# Shaping a nanobody against a plant autophagy-related protein

The surface this nanobody covers, on an autophagy-related protein from flowering plants (Mesangiospermae), centers on an exposed strand flanked by helices and loops. Hydrophobic side chains line both sides of the strand, and the rim is rich in lysine and arginine, with a few acidic residues among them.

Target sequence: MAKSYFKQENDLEKRKAEAARIREKYTDRIPVIVEKAENSDIPSIDKKKYLVPADLTVGQFVYVIRKRIKLSPEKAIFIFVDNVLPPTGAIMSAIYEEKKDEDGFLYVSYSGENTFGW

Starting nanobody: EVQLVESGGGLVQAGGSLRLFCAASGFTFSNYVMAWLRQAPGKRREWVAYIDSDGFTDYADSVRDRFTISRDNAKNTVSLQMNSLKPEDTAIYFCAADDSSYVRYPGDVGRFDHWGQGTQVTVSS

The predicted pose of the binder on its target:
């Protein structure tokens, strides 16, 4: 079972308090944790915490991640929520409401492969 | 108290260069996103450039490749090198700061916690 570094470094009460603080401060944004999927050869991301506009699409968010890790245009990147590849046209806030963790964050992993590594 | 003080503005001919500086005090500078925004007469304030605490930079398309943002954490300063200036760059330029604990979407620049008073840049044709 894949484990989040963010969850390992921060207990549940700390994560809940932080997500609540961010949601209160930025009511039209969602807090997202982005981490590299295990066993992927894609560059690692050095910043895990993202503040995402409610109306952003999955495709737009993928572009943000590409830019942050400086991924070459010819290389593929895929994101996963609950081990499922969401449609590029899906709205991030809709995914957040359906798939947010009990702590109030949405957890997203990225990979160079379109299948989640089991 | 957090304070941001801009300097380096002035009058310059089109095609010229200026370097703006922003001196910060009252906070742990290395933990903040720093940005430059500008407001021309009769126009809304617009984003120009930002630099995250880890050195990641991004720019508005209108200034990309002409402007360079940089930070000096030892001196608590951020600067904006402006080259190939155009009359359209005429504006009041503001330095802004916000907590860097979250990566912001590039177009999300309206929620900075701290702002300077601005410095005027005027580019004559």
């Amino acid at each position: 079972m894949a484990k989040s570094y963010f969850k390992q470094e921060n207990d549940l009460e700390k994560r809940k308090a932080e997500a609540a603080r961010i949601r209160e401060k930025y009511t039209d944004r969602i807090p997202v944790i982005v981490e590299k999927a295990e066993n992927s050869d894609i560059p690692s991301i050095d910043k895990k915490k993202y503040l995402v506009p409610a109306d952003l699409t999955v495709g737009q968010f993928v572009y943000v991640i590409r830019k942050r890790i400086k991924l070459s245009p010819e290389k593929a990147i895929f994101i996963f929520v609950d081990n499922v590849l969401p449609p590029t046209g899906a709205i991030m806030s809709a995914i957040y409401e359906e798939k947010k963790d009990e702590d109030g964050f949405l957890y997203v992993s990225y990979s160079g492969e379109n299948t989640f590594g089991w | 108290e957090v304070q941001l003080v801009e300097s380096g503005g002035g009058l310059v001919q089109a095609g010229g260069s200026l370097r703006l500086f922003c001196a910060a005090s009252g906070f742990t500078f290395s933990n903040y996103v720093m940005a430059w925004l500008r407001q021309a007469p009769g126009k809304r304030r617009e984003w120009v450039a930002y630099i995250d605490s880890d050195g990641f930079t991004d720019y508005a398309d209108s200034v990309r490749d002409r402007f360079t943002i940089s930070r000096d954490n030892a001196k608590n300063t951020v600067s904006l090198q402006m080259n190939s200036l155009k009359p359209e760059d005429t504006a009041i330029y503001f330095c802004a700061a916000d907590d860097s604990s979250y990566v912001r979407y590039p177009g999300d620049v309206g929620r900075f916690d701290h702002w300077g008073q601005g410095t005027q840049v005027t580019v004559s044709s």

Numbering runs sequentially along each chain, without an antibody scheme. The nanobody's CDR3 loop lies along the target strand at Lys49 to Leu51, while CDR2 meets the helix carrying the target's Lys67 and Arg68. All structures and binding changes here come from computational prediction, not measurement. Each step makes substitutions in the running best and is compared with it.

## Step 1: V103A

Val103 in CDR3 forms backbone hydrogen bonds with the target's Lys49 and Leu51 and rests against Lys47, Tyr50 and Arg68. V103A is predicted to enhance affinity and becomes the running best.

Alanine keeps all but the Arg68 contact. Binder Asp52 gains a salt bridge to target Lys47, and binder Arg104 reaches target Leu51. A smaller side chain may let the loop settle more comfortably.

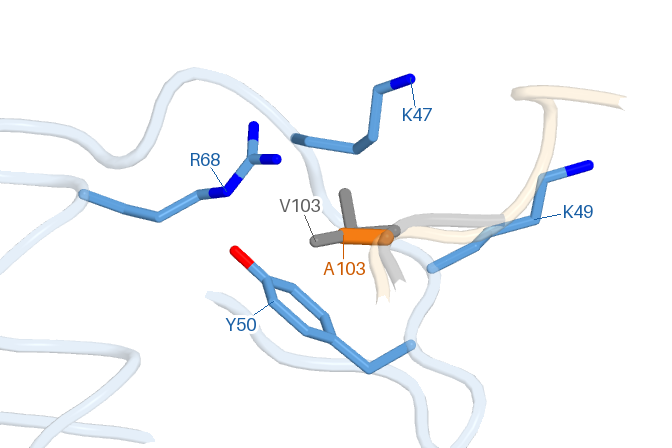
V103A beside target Lys47, Lys49, Tyr50 and Arg68, with the old side chain gray, the new one orange and target residues blue. These views use one predicted model apiece and draw its polar contacts as dashes; the text counts only contacts that most of the models share.

## Step 2: A103S and P106A

In CDR3, Ala103 touches target Lys47 and Tyr50, while Pro106 grazes target Val64. For this pair, the computed binding verdict is strongly unfavorable.

Serine keeps the backbone bonds but loses Lys47, and Ala106 makes no lasting contact. A poorly accommodated hydroxyl or a loop loosened by losing proline could be responsible.

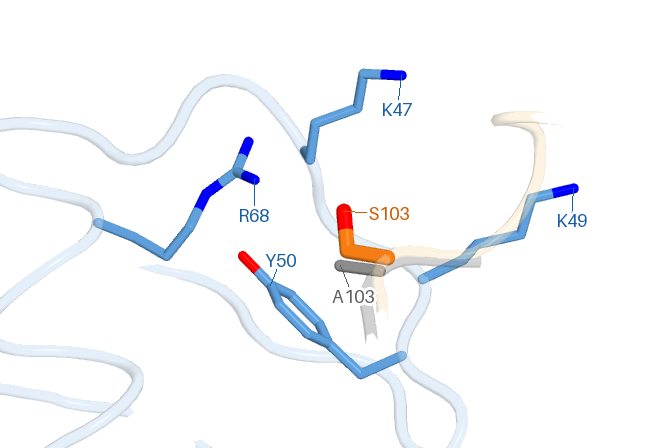
A103S with target Lys47, Lys49, Tyr50 and Arg68.

## Step 3: R104F

CDR3's Arg104 leans on target Leu51. Predicted binding strength for R104F is lower than for the running best.

Phenylalanine finds no steady partner, and binder Ala103 loses its backbone bond to Leu51. The substitution probably disturbs the loop's pairing with the strand.

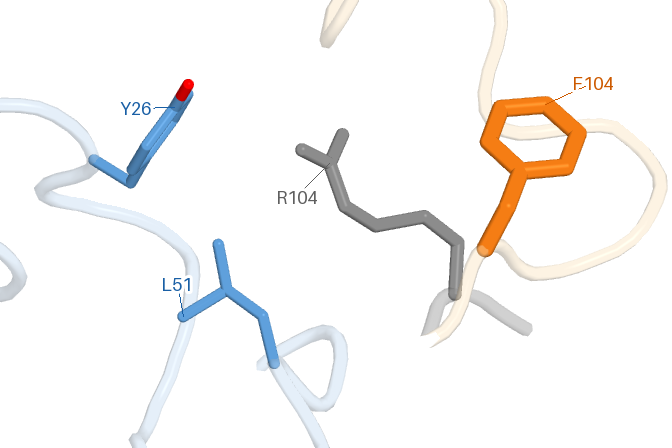
R104F with target Tyr26 and Leu51.

## Step 4: Y105F and D108E

CDR3's Tyr105 covers target Pro53, Leu56, Gln60 and Val64. Binder Asp108 touches Pro53 and forms a salt bridge with target Arg29. The variant is predicted to lower affinity sharply.

The new phenylalanine reaches further across the hydrophobic patch, including target Phe61, and glutamate keeps the bridge but leaves Pro53. Broader contact is evidently not enough, though the cost cannot be assigned to either substitution.

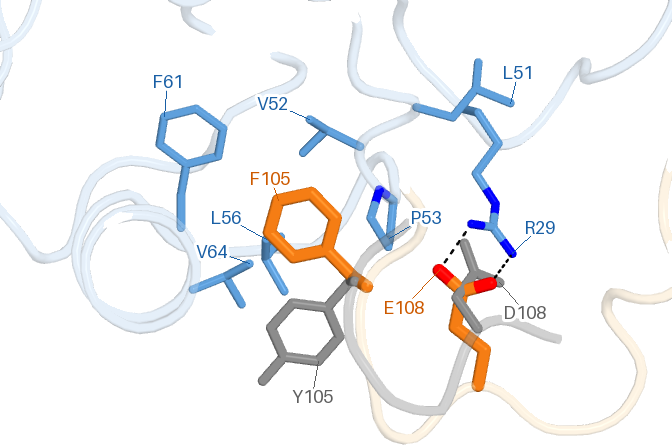
Y105F and D108E among target residues including Arg29, Pro53, Phe61 and Val64.

## Step 5: S101G and R111N

In CDR3, Ser101 only brushes target Lys49. Binder Arg111 contacts target Lys25 and Tyr26 and pairs with Asp28, but sits near the positive Arg29. The modelled binding verdict is favorable, and both substitutions carry forward.

Asn111 hydrogen-bonds to Asp28, Gly101 makes only light contact, and binder Asp99 gains a salt bridge to target Lys25. Reduced charge repulsion may help, as may glycine's flexibility, but neither is tested alone.

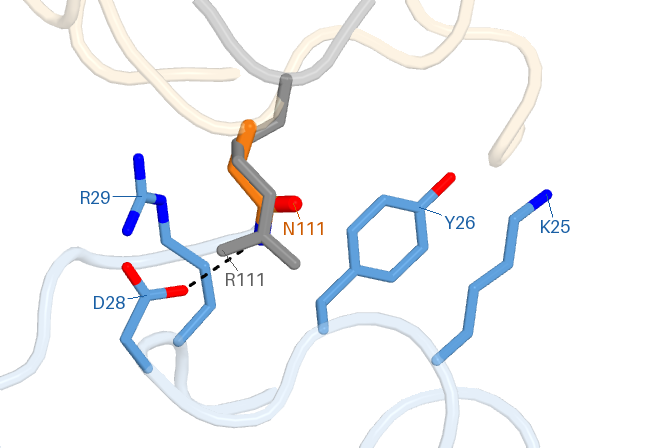
R111N with target Lys25, Tyr26, Asp28 and Arg29.

## Step 6: F56M and S100T

CDR2's Phe56 lies against target Lys67 and Arg68, and CDR3's Ser100 against target Tyr26. Binding is expected to be weaker than for the running best.

Both replacements keep those partners, while binder Gly110 loses its bond to target Arg29 and binder Asp113 leaves Tyr26. The contacts offer no clear cause.

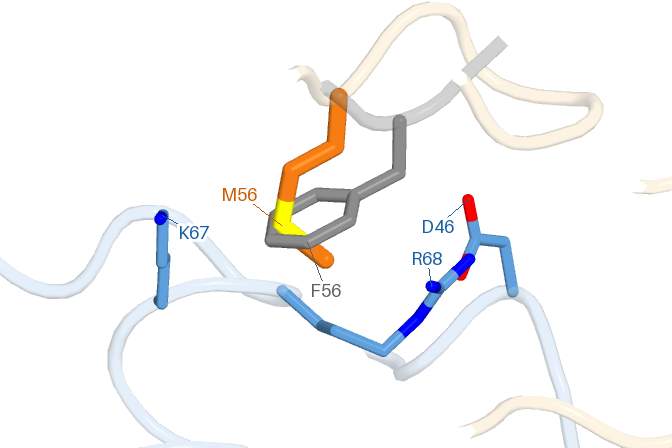
F56M with target Asp46, Lys67 and Arg68.

## Step 7: F56Y and Y102L

Binder Phe56 covers target Lys67 and Arg68. CDR3's Tyr102 nestles among target Ile22, Lys49, Tyr50, Leu51 and Phe105 and hydrogen-bonds to Glu18. The pair is computed to be strongly affinity-lowering.

The nanobody cannot be placed reliably, so its new contacts are unknown. Leucine lacks tyrosine's ring and hydroxyl, a plausible cause, although F56Y may contribute.

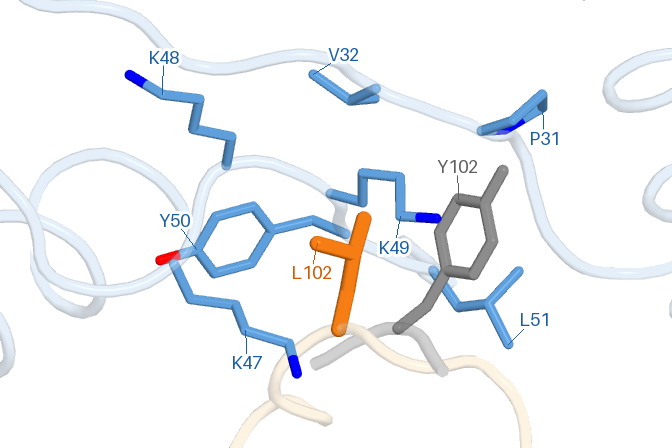
Y102L laid onto the earlier design's pose, near target Pro31, Lys49, Tyr50 and Leu51.

## Step 8: G110A

Gly110 in CDR3 makes a backbone hydrogen bond to target Arg29. Here the predicted binding verdict is neutral, and the running best keeps glycine.

Alanine merely skims target Tyr26 and Arg29, and binder Asp113 again leaves Tyr26. These peripheral bonds seem dispensable, or are offset by new packing from binder Arg104 and Asp108.

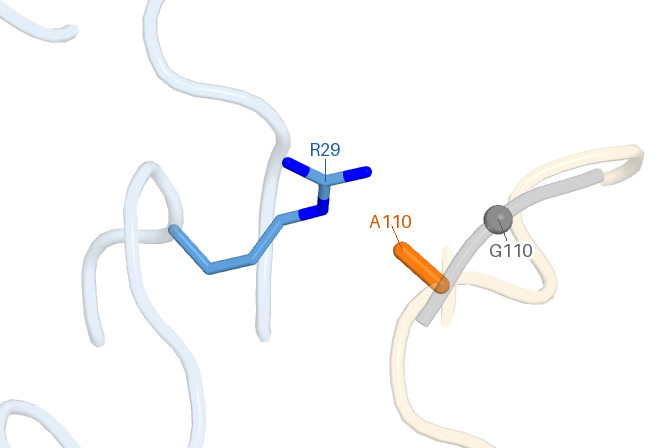
G110A beside target Arg29.

## Step 9: D52W and F56E

In CDR2, Asp52 forms a salt bridge with target Arg68, which binder Phe56 also touches, along with target Lys67. Modelled binding strength falls far below that of the running best.

Tryptophan rests on target Lys47. Glutamate pairs with target Lys70 but approaches the negative Asp46. Giving up both holds on Arg68 and adding repulsion likely outweighs the new bridge.

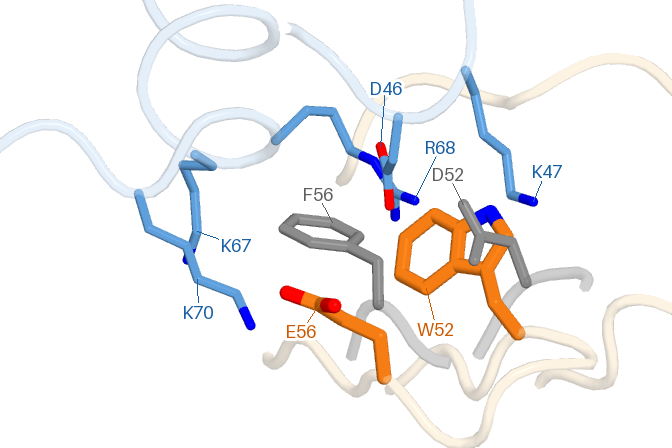
D52W and F56E with target Asp46, Lys47, Lys67, Arg68 and Lys70.

## Step 10: Y105W

Binder Tyr105 now sits on target Pro53, Leu56 and Val64. Y105W is predicted to reduce affinity.

Tryptophan adds target Tyr50, Val52 and Phe61, while binder Gly110 and Asp113 lose hydrogen bonds. Those bonds also disappear in the neutral step 8, so the contacts leave this result unexplained.

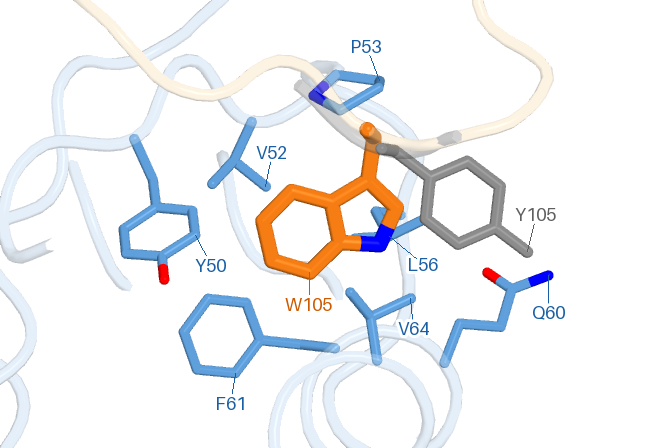
Y105W with target Tyr50, Val52, Pro53, Leu56, Gln60, Phe61 and Val64.

## Step 11: S100F and G110S

CDR3's Ser100 and Gly110 engage target Tyr26 and Arg29, respectively. The computed verdict on binding is heavily unfavorable.

Phe100 has no stable contact, and Ser110 only grazes Arg29. Since position 110 tolerates alanine, the bulky ring at 100 is the likelier culprit, though it is not tested alone.

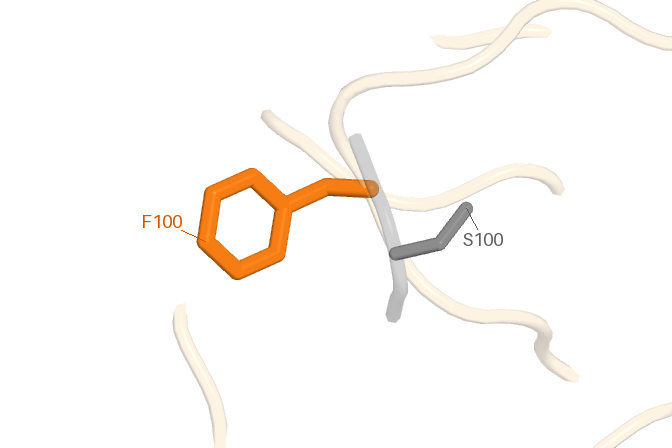
S100F, with the old binder laid onto the new pose and no target residue close enough to draw.

## Step 12: D54S

CDR2's Asp54 forms a salt bridge with target Arg68 and lies near target Asp46. Predicted binding strength for D54S is higher than for the running best, which it replaces.

Serine hydrogen-bonds to both residues and tucks against Asp46. Between opposite charges, a neutral hydroxyl probably fits better because it can engage each without repelling either.

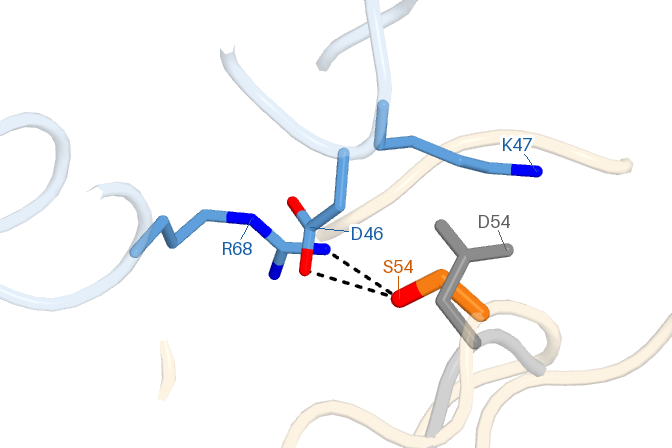
D54S with target Asp46, Lys47 and Arg68.

## Step 13: S53E and R104I

CDR2's Ser53 hydrogen-bonds to target Lys47, and CDR3's Arg104 sits near the like charge of target Arg29. This variant is expected to lose much affinity.

Glu53 forms a salt bridge with Lys47, and Ile104 brushes target Leu51, but binder Ser54 loses its bond to target Arg68. Either loop could be unsettled: CDR2 by the longer side chain, or CDR3 by losing arginine, as in step 3.

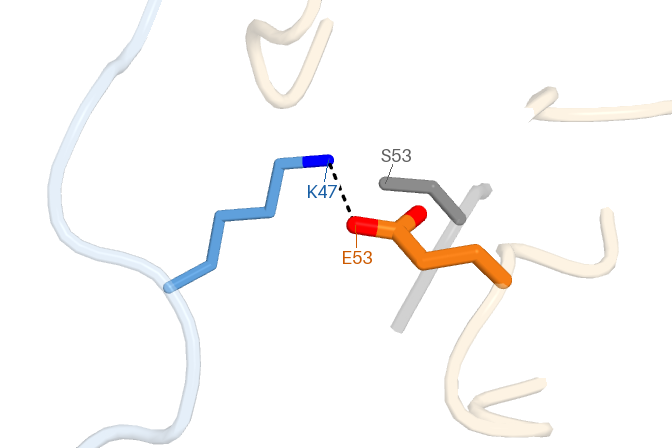
S53E beside target Lys47.

## Step 14: Y102S

Binder Tyr102 occupies the hydrophobic site around target Ile22, Leu51 and Phe105, bonding to Glu18. For Y102S, the predicted binding verdict is severely unfavorable.

The nanobody adopts a different pose, with Ser102 making a backbone hydrogen bond to target Arg29. This single substitution suggests that tyrosine anchors the whole arrangement, consistent with step 7.

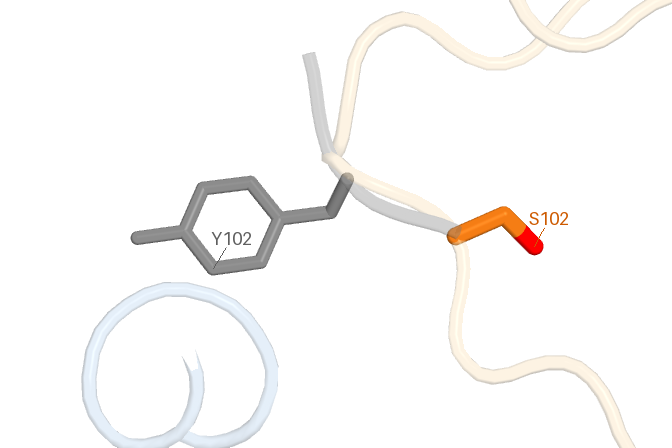
Y102S, with the old binder laid onto the new pose and no target residue near enough to show.

## Step 15: F56D

Binder Phe56 still lies across target Lys67 and Arg68. Computed binding for F56D is far weaker than for the running best.

Despite those positive neighbors, aspartate makes no steady contact, and binder Ser53 and Ser54 lose hydrogen bonds. Lysine and arginine have long hydrocarbon stems, which here seem better matched by a ring than by a short acid.

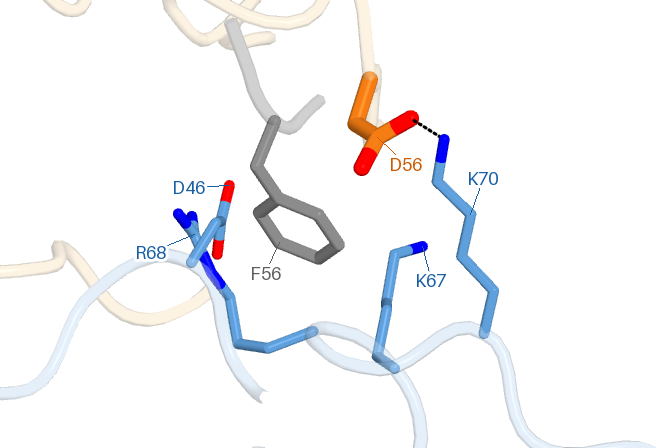
F56D with target Asp46, Lys67, Arg68 and Lys70.

## What this target wants

The best design overall carries D54S, S101G, V103A and R111N. It is predicted to bind far better than the start, with a confidently modelled interface.

Final nanobody: EVQLVESGGGLVQAGGSLRLFCAASGFTFSNYVMAWLRQAPGKRREWVAYIDSSGFTDYADSVRDRFTISRDNAKNTVSLQMNSLKPEDTAIYFCAADDSGYARYPGDVGNFDHWGQGTQVTVSS

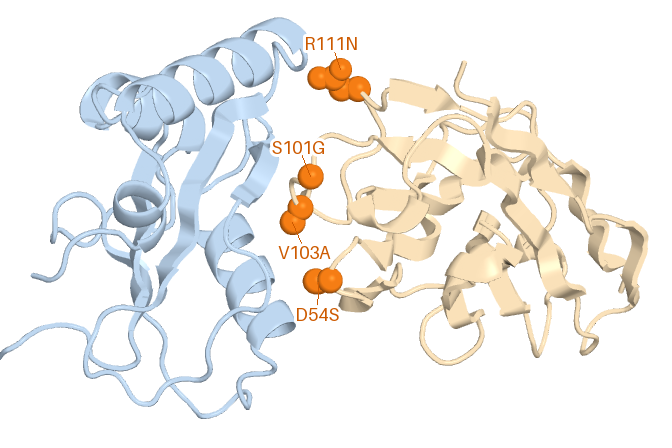
The final complex, with the target pale blue, the binder pale orange and side chains that differ from the start as orange spheres.

In CDR3, the predictions favor tyrosine at 102 as the anchor, followed by a small, nonpolar alanine at 103 whose backbone pairs with the target strand. They also favor keeping binder Arg104 and Tyr105. The evidence for binder Ser100, Pro106 and Asp108 comes only from paired substitutions, as does that for Gly101 with a neutral Asn111.

In CDR2, they favor Phe56 against target Lys67 and Arg68, and a small, neutral hydrogen-bonding residue at 54 between target Asp46 and Arg68. Binder aspartates at 52, 58, 99, 108 and 113 supply salt bridges to the positive rim.

The predictions disfavor shrinking the anchor, putting an acid beside target Asp46, and trading the ring at 56 for a charge. Extra contacts alone are a poor guide, since variants that spread wider from position 105 or add a salt bridge at 53 or 56 still fare worse.